# A nanobody against the helical face of L antigen family member 3

The surface that this nanobody covered on L antigen family member 3 was mostly helical. One helix offered a strip of leucine, isoleucine, valine and phenylalanine side chains with polar and charged residues along it, and a stretch nearer the N terminus lay alongside.

Target sequence: MSTFNVNLLIPFPSSREAEIVYQVLRVDAEPSRSISKSLKLDNNLLQIEISGTEERKVRVAVTSFFDSIILVTKTLQLFGPPVSNYDYY

Starting nanobody: QLQLVESGGGLVQAGGSLRLSCTASGSTFIMGWFRQGPGKEREFVAVILVSSGSSYYVDSVKGRFTISRDNAKNTLYLQMNSLKSEDTAVYYCAANSSIQSNEAYWGKGTRVTVSS

Computed backbone of the complex, before any changes:
Amino acid sequence: MSTFNVNLLIPFPSSREAEIVYQVLRVDAEPSRSISKSLKLDNNLLQIEISGTEERKVRVAVTSFFDSIILVTKTLQLFGPPVSNYDYY
Amino acid sequence: QLQLVESGGGLVQAGGSLRLSCTASGSTFIMGWFRQGPGKEREFVAVILVSSGSSYYVDSVKGRFTISRDNAKNTLYLQMNSLKSEDTAVYYCAANSSIQSNEAYWGKGTRVTVSS
Repeated sequence: MSTFNVNLLIPFPSSREAEIVYQVLRVDAEPSRSISKSLKLDNNLLQIEISGTEERKVRVAVTSFFDSIILVTKTLQLFGPPVSNYDYY
Repeated sequence: QLQLVESGGGLVQAGGSLRLSCTASGSTFIMGWFRQGPGKEREFVAVILVSSGSSYYVDSVKGRFTISRDNAKNTLYLQMNSLKSEDTAVYYCAANSSIQSNEAYWGKGTRVTVSS
């Protein structure tokens, strides 16, 4: 049985930015039954493992994940933090 | 230059609903809603990635507010249900035109007042 795995390590400019992205993305991490997604945060490094038995679905999941990173990071850059200092999403 | 025009604000009783609209004059990559309450700083409400429809919300509005887009009309919506007095604010439409752009565009805002 073939399993397709994608492992990503994404460094951010600061631990604060990494944590904001992590908190936002972990709330939206509802993988399909055929996809497994695991997020771990280590200081300013975000580790992501996406795996599944269907390569096309894994590719879509990876693309969707990058869309989410782009959305969160551009929002922070252009408009300021998406939440107050007390709440991360 | 991208222009954003909001509409749909008004006076509504707590528990009520309101739908905001924002029409963009050109291409958009990211669009969102922000709000500024009396004596408060502007805060994030919701944002959407135009290409995929992926969206995120501030926790205080999750389950009550829905961001959406009509691509044919180049119009962003914010459906606001179960409104609370703390939702009283000027709501601003915001957008960016492309992934390569570092410019933020803002509408002039539409006022929402939630009476108790």

All structures and binding outcomes here were computed, not measured. Residues are numbered sequentially along each chain, without an antibody scheme, and each variant was made from the best design so far.

## I30L and S54F

Binder I30 rested against target L71 and K74, while binder S54 only grazed L71. Swapping in I30L and S54F was predicted to leave a weaker binder, so the starting design stayed. The variant could not be placed reliably on the target, and either the altered branching or the added ring could have been responsible.

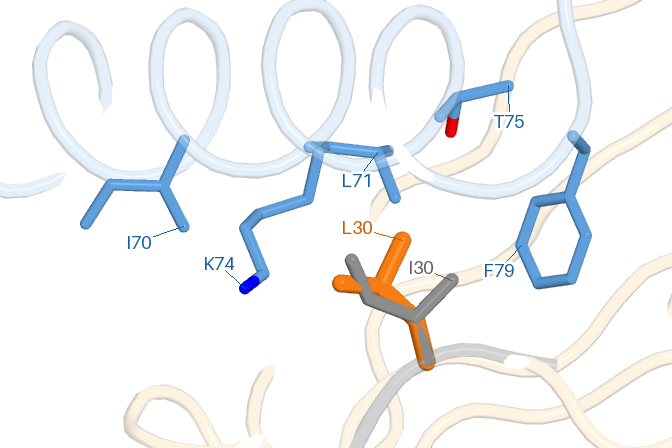
I30L laid onto the earlier pose, with the old side chain gray, the new one orange, and target residues including L71 and K74 blue. These views use one predicted model apiece and draw its polar contacts as dashes; some don't hold up in repeat predictions, and the text doesn't count them.

## L49K and S101Y

Binder L49 lay against target D67, and the backbone of binder S101 hydrogen-bonded to target K74. The computed verdict on L49K with S101Y was reduced binding. A lysine beside an aspartate might suggest a salt bridge, but no dependable pose emerged to support one, and the two mutations could not be judged separately.

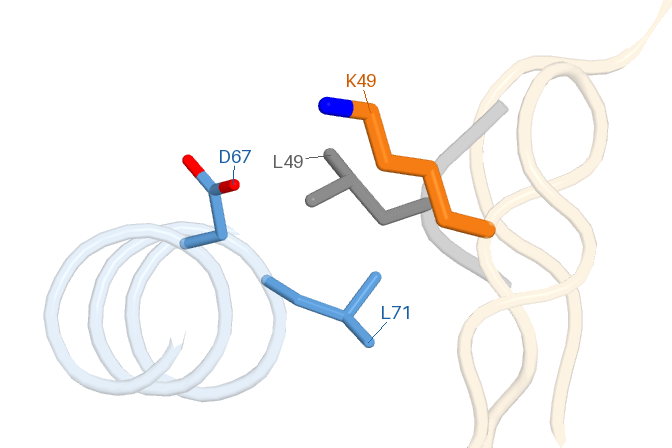
L49K beside target D67 and L71.

## Y56P

Binder Y56 spread across target V24, L25, D28, S68, L71 and V72, with hydrogen bonds to D28 and S68. The binder with Y56P was predicted to underperform the starting design. Its position on the target became uncertain. Proline removes both ring and hydroxyl and constrains the backbone, so it probably cost the binder a broad anchor.

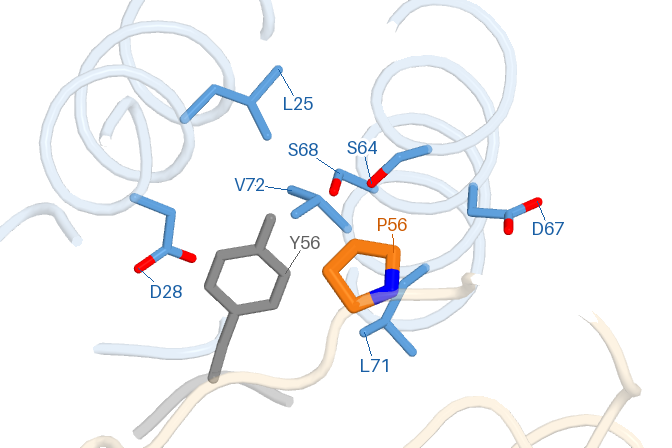
Y56P laid onto the earlier pose, near target D28, S68, L71 and V72.

## A104M

Binder A104 sat against target L78 and F79. The modelled effect of A104M was unfavorable for binding. No well-defined complex resulted. Methionine suits such hydrophobic neighbors chemically, so its greater length was the likelier difficulty.

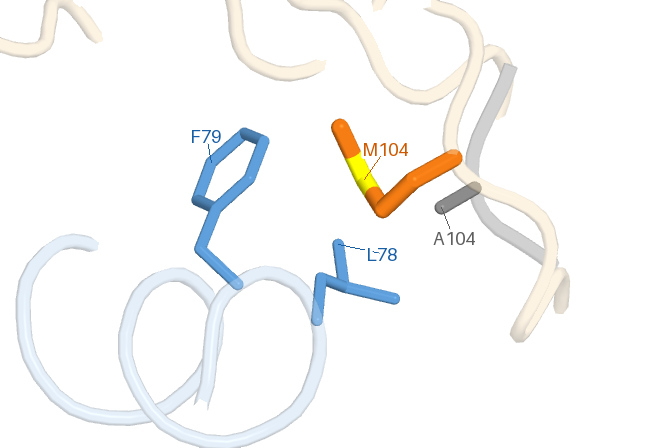
A104M beside target L78 and F79.

## S54T and I99V

Binder S54 only brushed target L71, and binder I99 held target K74 through a backbone hydrogen bond. With S54T and I99V, the binder was predicted to bind more readily, and both mutations were carried forward.

T54 now packed against target S68, while V99 kept the backbone bond. Threonine's extra methyl may have filled a small gap, although the gain belonged to the pair.

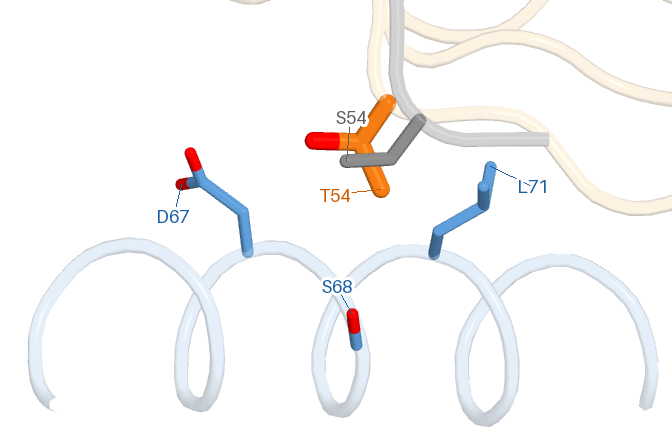
S54T beside target D67, S68 and L71.

## T54A

Binder T54 had been touching target S68. The T54A variant, set against the best design so far, was an equivalent binder in the prediction, and threonine stayed. A54 made only glancing contact with target D67 and L71. The S68 contact thus seemed dispensable, which cautioned against crediting it with the previous gain.

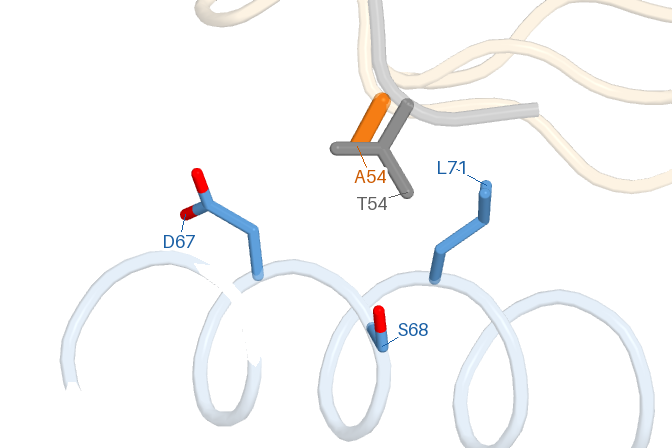
T54A beside target D67, S68 and L71.

## F29V and V47Y

Binder F29 covered target I70, and binder V47 met target L71. Introducing F29V and V47Y was predicted to leave a far weaker binder. No trustworthy pose was found. Tyrosine may have crowded the helix while valine covered less of I70, but their shares of the loss were unknown.

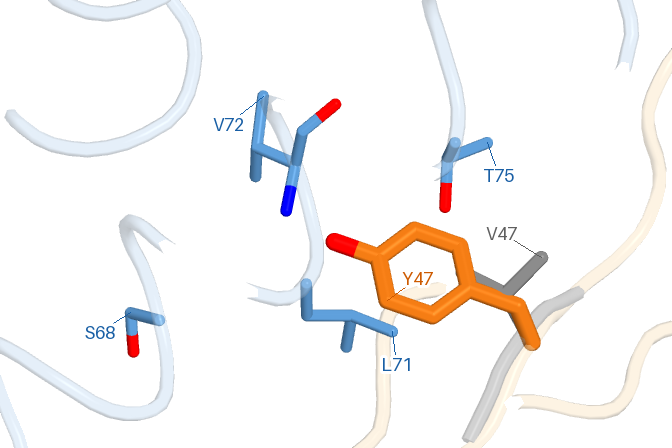
V47Y laid onto the earlier pose, near target S68, L71, V72 and T75.

## Y56W

In the best design so far, Y56 contacted target V24, D28, S68, L71 and V72, still hydrogen-bonding to D28 and S68. The predicted verdict on Y56W was improved binding, and tryptophan joined T54 and V99 in the design.

W56 lay against target I20, V24, V72 and T75, with neither of tyrosine's hydrogen bonds. The contacts had shifted to a more hydrophobic patch, and burying the broad indole there probably more than repaid the lost polar interactions.

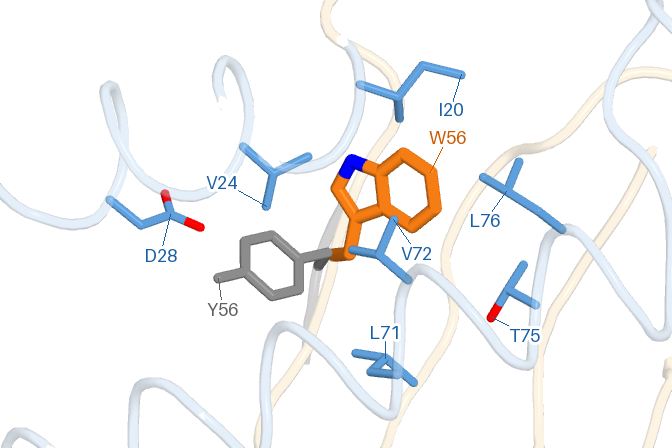
Y56W among target residues including I20, V24, D28, V72 and T75.

## F29P

The ring of binder F29 still rested on target I70. The binder with F29P underperformed the best design so far in the models. P29 had no consistent contact with the target, which suggested that reaching I70 mattered, though proline may also have reshaped the loop.

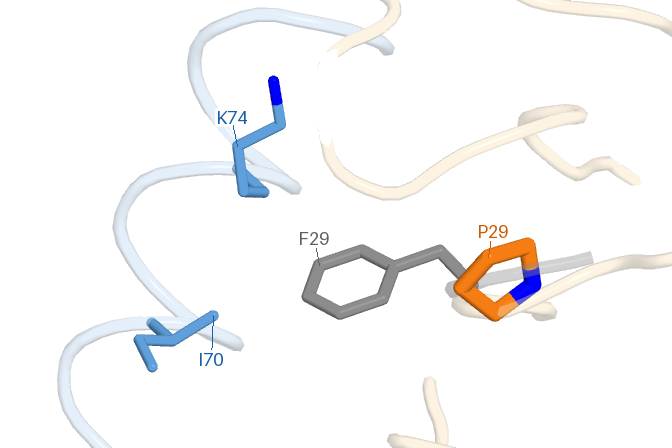
F29P beside target I70 and K74.

## I30F and S101W

Binder I30 touched target L71 and K74, and the backbone of binder S101 bonded to the same lysine. The computed effect of I30F with S101W was strongly unfavorable for binding. The variant found no convincing placement. Large rings at both positions could have overfilled the space around K74, but neither was tested alone.

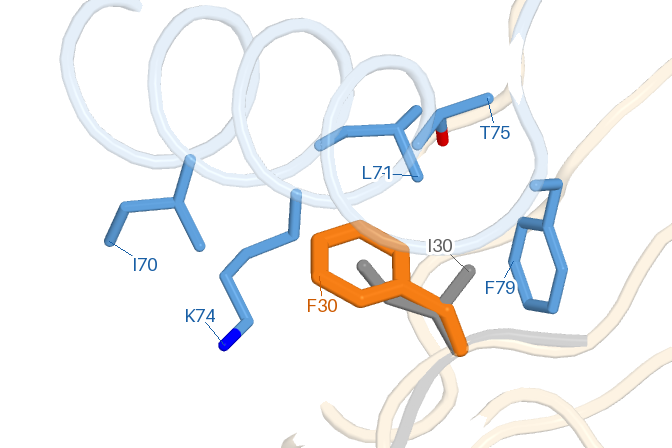
I30F laid onto the earlier pose, near target L71, K74, T75 and F79.

## I30V and L49F

Binder I30 sat on target L71 and K74, with binder L49 against target D67. Carrying I30V and L49F, the binder was expected to bind far less readily. The complex was too uncertain to read contacts from. Valine may have left a gap, or the rigid phenyl ring may have fitted poorly beside the aspartate.

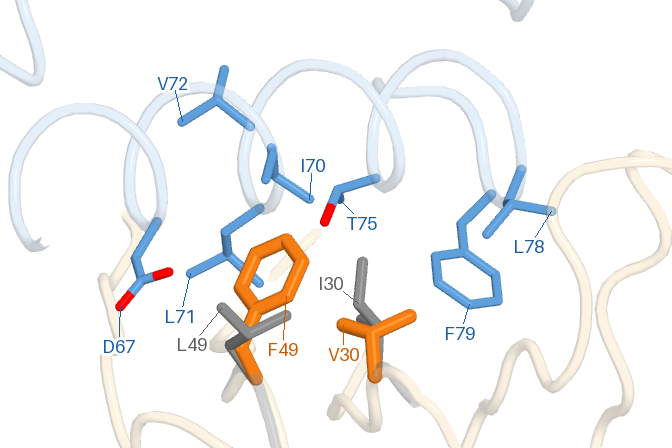
I30V and L49F laid onto the earlier pose, near target D67, I70, L71 and T75.

## V47Y and N102M

By this stage binder V47 contacted target L71 and T75, and binder N102 hydrogen-bonded to target K74 and Q77. The V47Y and N102M variant, set against the best design so far, was predicted to be a much weaker binder.

It had no reliable pose. Methionine cannot reproduce an amide's hydrogen bonds, and tyrosine at 47 had again accompanied a large loss, consistent with limited room there.

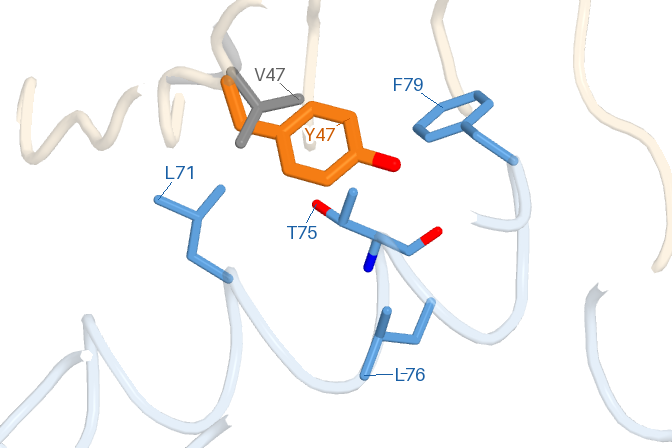
V47Y laid onto the earlier pose, near target L71, T75, L76 and F79.

## S55T and A104M

Binder S55 skimmed target L71, while binder A104 adjoined target L78 and F79. Swapping in S55T and A104M was computed to weaken binding.

Both new residues kept their predecessors' contacts, but binder N102 lost its hydrogen bond to target K74. Since A104M had also been unfavorable alone, methionine was the likelier cause, perhaps by displacing the loop.

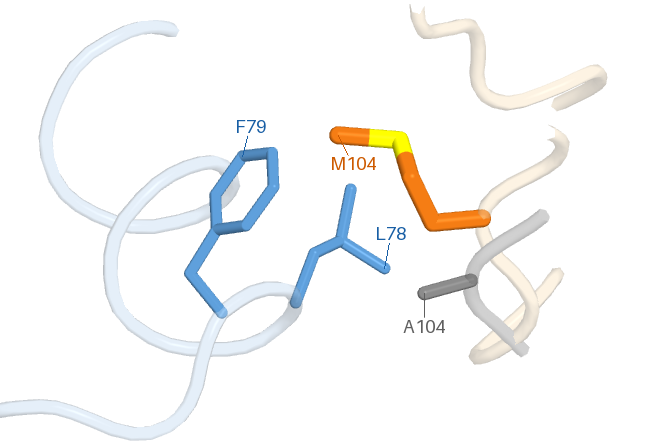
A104M with target L78 and F79.

## L49S and W56Y

Binder L49 leaned on target D67, and binder W56 covered target I20, V24, V72 and T75. The modelled verdict on L49S with W56Y was reduced binding.

S49 touched target L71, and Y56 recovered its bonds to target D28 and S68 while leaving I20 and T75. Binder S52 and T54 both lost hold of D67, whereas binder I30, F44 and T54 gained contacts with target F79, P82 and L71, respectively. The interface seemed to have shifted as a whole. The loss agreed with the earlier preference for tryptophan, although L49S may have contributed.

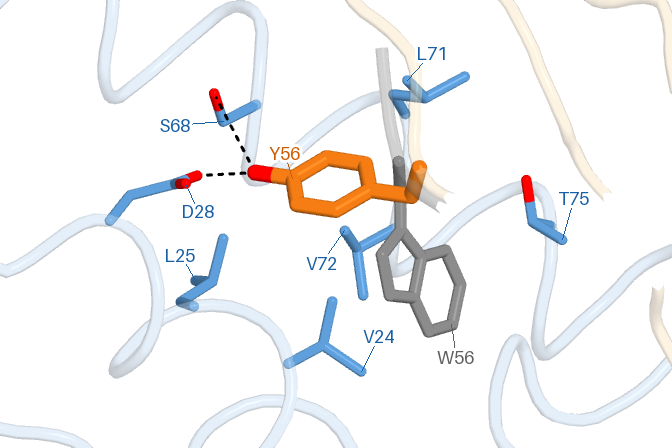
W56Y among target residues including V24, D28, S68, L71 and V72.

## V47L and A94Y

Binder V47 met target L71 and T75, and binder A94 met target F79. The binder with V47L and A94Y was predicted to fall far short of the best design so far. Its placement was unresolved. Both mutations enlarged small residues already touching the helix, so crowding was a plausible reason.

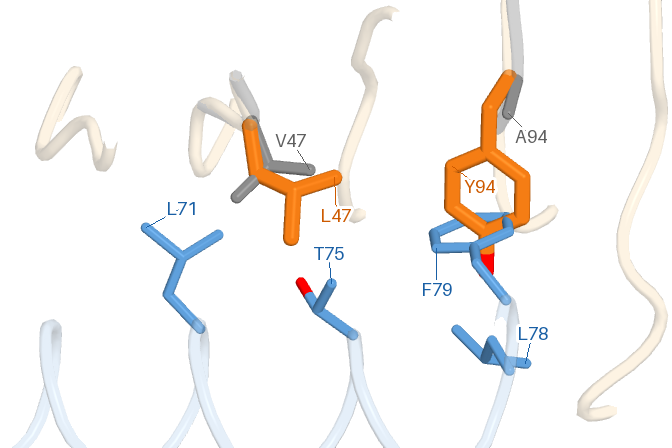
A94Y and V47L laid onto the earlier pose, near target L71, T75, L78 and F79.

## T54P

Binder T54 now lay against both D67 and S68 of the target. The predicted effect of T54P was unfavorable for binding. P54 retained only the D67 contact. Alanine had earlier given up S68 without evident cost, so proline's backbone restriction or missing amide hydrogen seemed the better explanation.

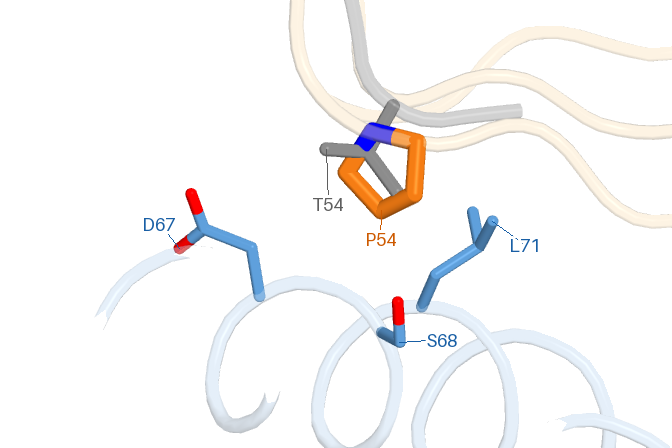
T54P beside target D67, S68 and L71.

## I30E

Binder I30 was seated against target L71 and K74. With I30E, the binder was predicted to bind less readily.

E30 touched target L71 and F79 and hydrogen-bonded to T75. Elsewhere, binder L49 gained contact with L71, and binder N102 lost its bond to K74. The glutamate did not pair with that lysine, and its new hydrogen bond probably failed to repay the cost of putting a charge among hydrophobic residues.

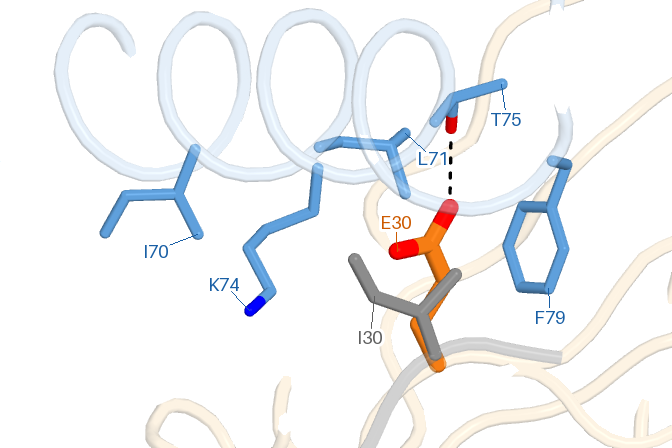
I30E among target I70, L71, K74, T75 and F79.

## F29S and N96Q

Binder F29 contacted target I70, and binder N96 contacted target L78. The F29S and N96Q variant was modelled as a weaker binder than the best design so far.

S29 made no lasting contact. Q96 stayed on L78, but binder V99, S101 and N102 all lost their hydrogen bonds to target K74. Uncovering I70 and loosening that loop could each have contributed.

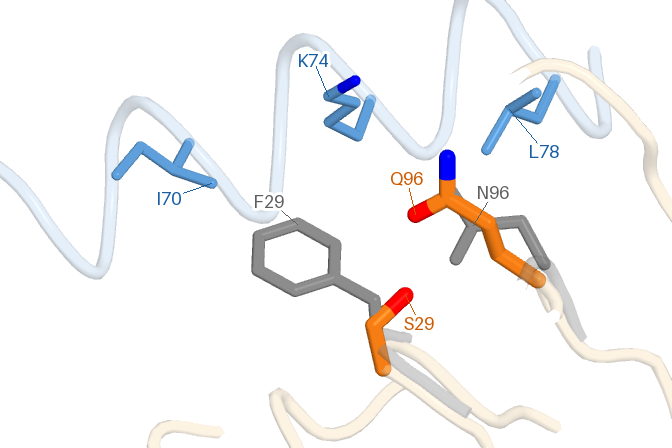
N96Q and F29S with target I70, K74 and L78.

## W56L

Binder W56 spanned target I20, V24, V72 and T75. Swapping in W56L was predicted to leave a far weaker binder. L56 touched target V24, L71 and V72 but no longer reached I20 or T75. Hydrophobicity alone was apparently insufficient, since leucine offered neither tryptophan's breadth nor tyrosine's hydrogen bonds.

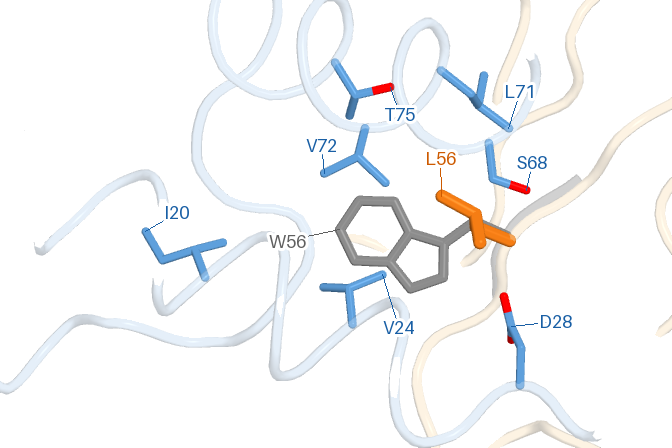
W56L among target residues including I20, V24, L71, V72 and T75.

## The best design and what the target favored

The best design overall carried S54T, Y56W and I99V. It ranked far above the start in predicted binding, with moderate confidence in its modelled interface.

Final nanobody: QLQLVESGGGLVQAGGSLRLSCTASGSTFIMGWFRQGPGKEREFVAVILVSSGTSWYVDSVKGRFTISRDNAKNTLYLQMNSLKSEDTAVYYCAANSSVQSNEAYWGKGTRVTVSS

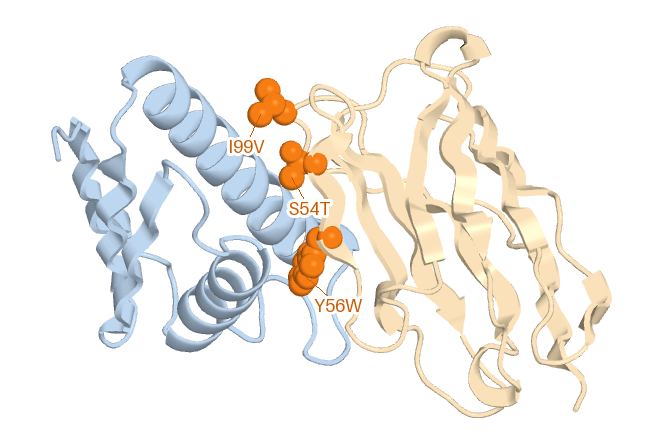
The final complex, with the target pale blue, the binder pale orange, and the side chains changed by S54T, Y56W and I99V as orange spheres.

The predictions most clearly favored a large aromatic residue at binder position 56, over target I20, V24, V72 and T75. Tryptophan outranked tyrosine, while leucine and proline fared poorly. Along the main helix, they favored keeping hydrophobic residues of the existing sizes: binder F29 on target I70, binder I30 on L71 and K74, and binder V47 on L71 and T75. Near target L78 and F79, small residues at binder 94 and 104 appeared preferable. Binder F34 and W106 also met F79, and F44 met T75, but these were never varied.

Among the polar contacts, the favored design held target K74 through the backbones of binder V99 and S101 and through N102, which also bonded to target Q77. Binder L49, S52 and T54 gathered around target D67, with alanine serving about as well as threonine at 54. The evidence for binder positions 47, 49, 94, 99, 101 and 102 came only from paired mutations and was correspondingly less firm.

Overall, the predictions favored broad aromatic coverage at 56, a close hydrophobic fit along the helix and intact hydrogen bonds to target K74. They argued against proline at binder 29, 54 or 56, a negative charge at 30, and added bulk at 104 and probably at 47 and 94.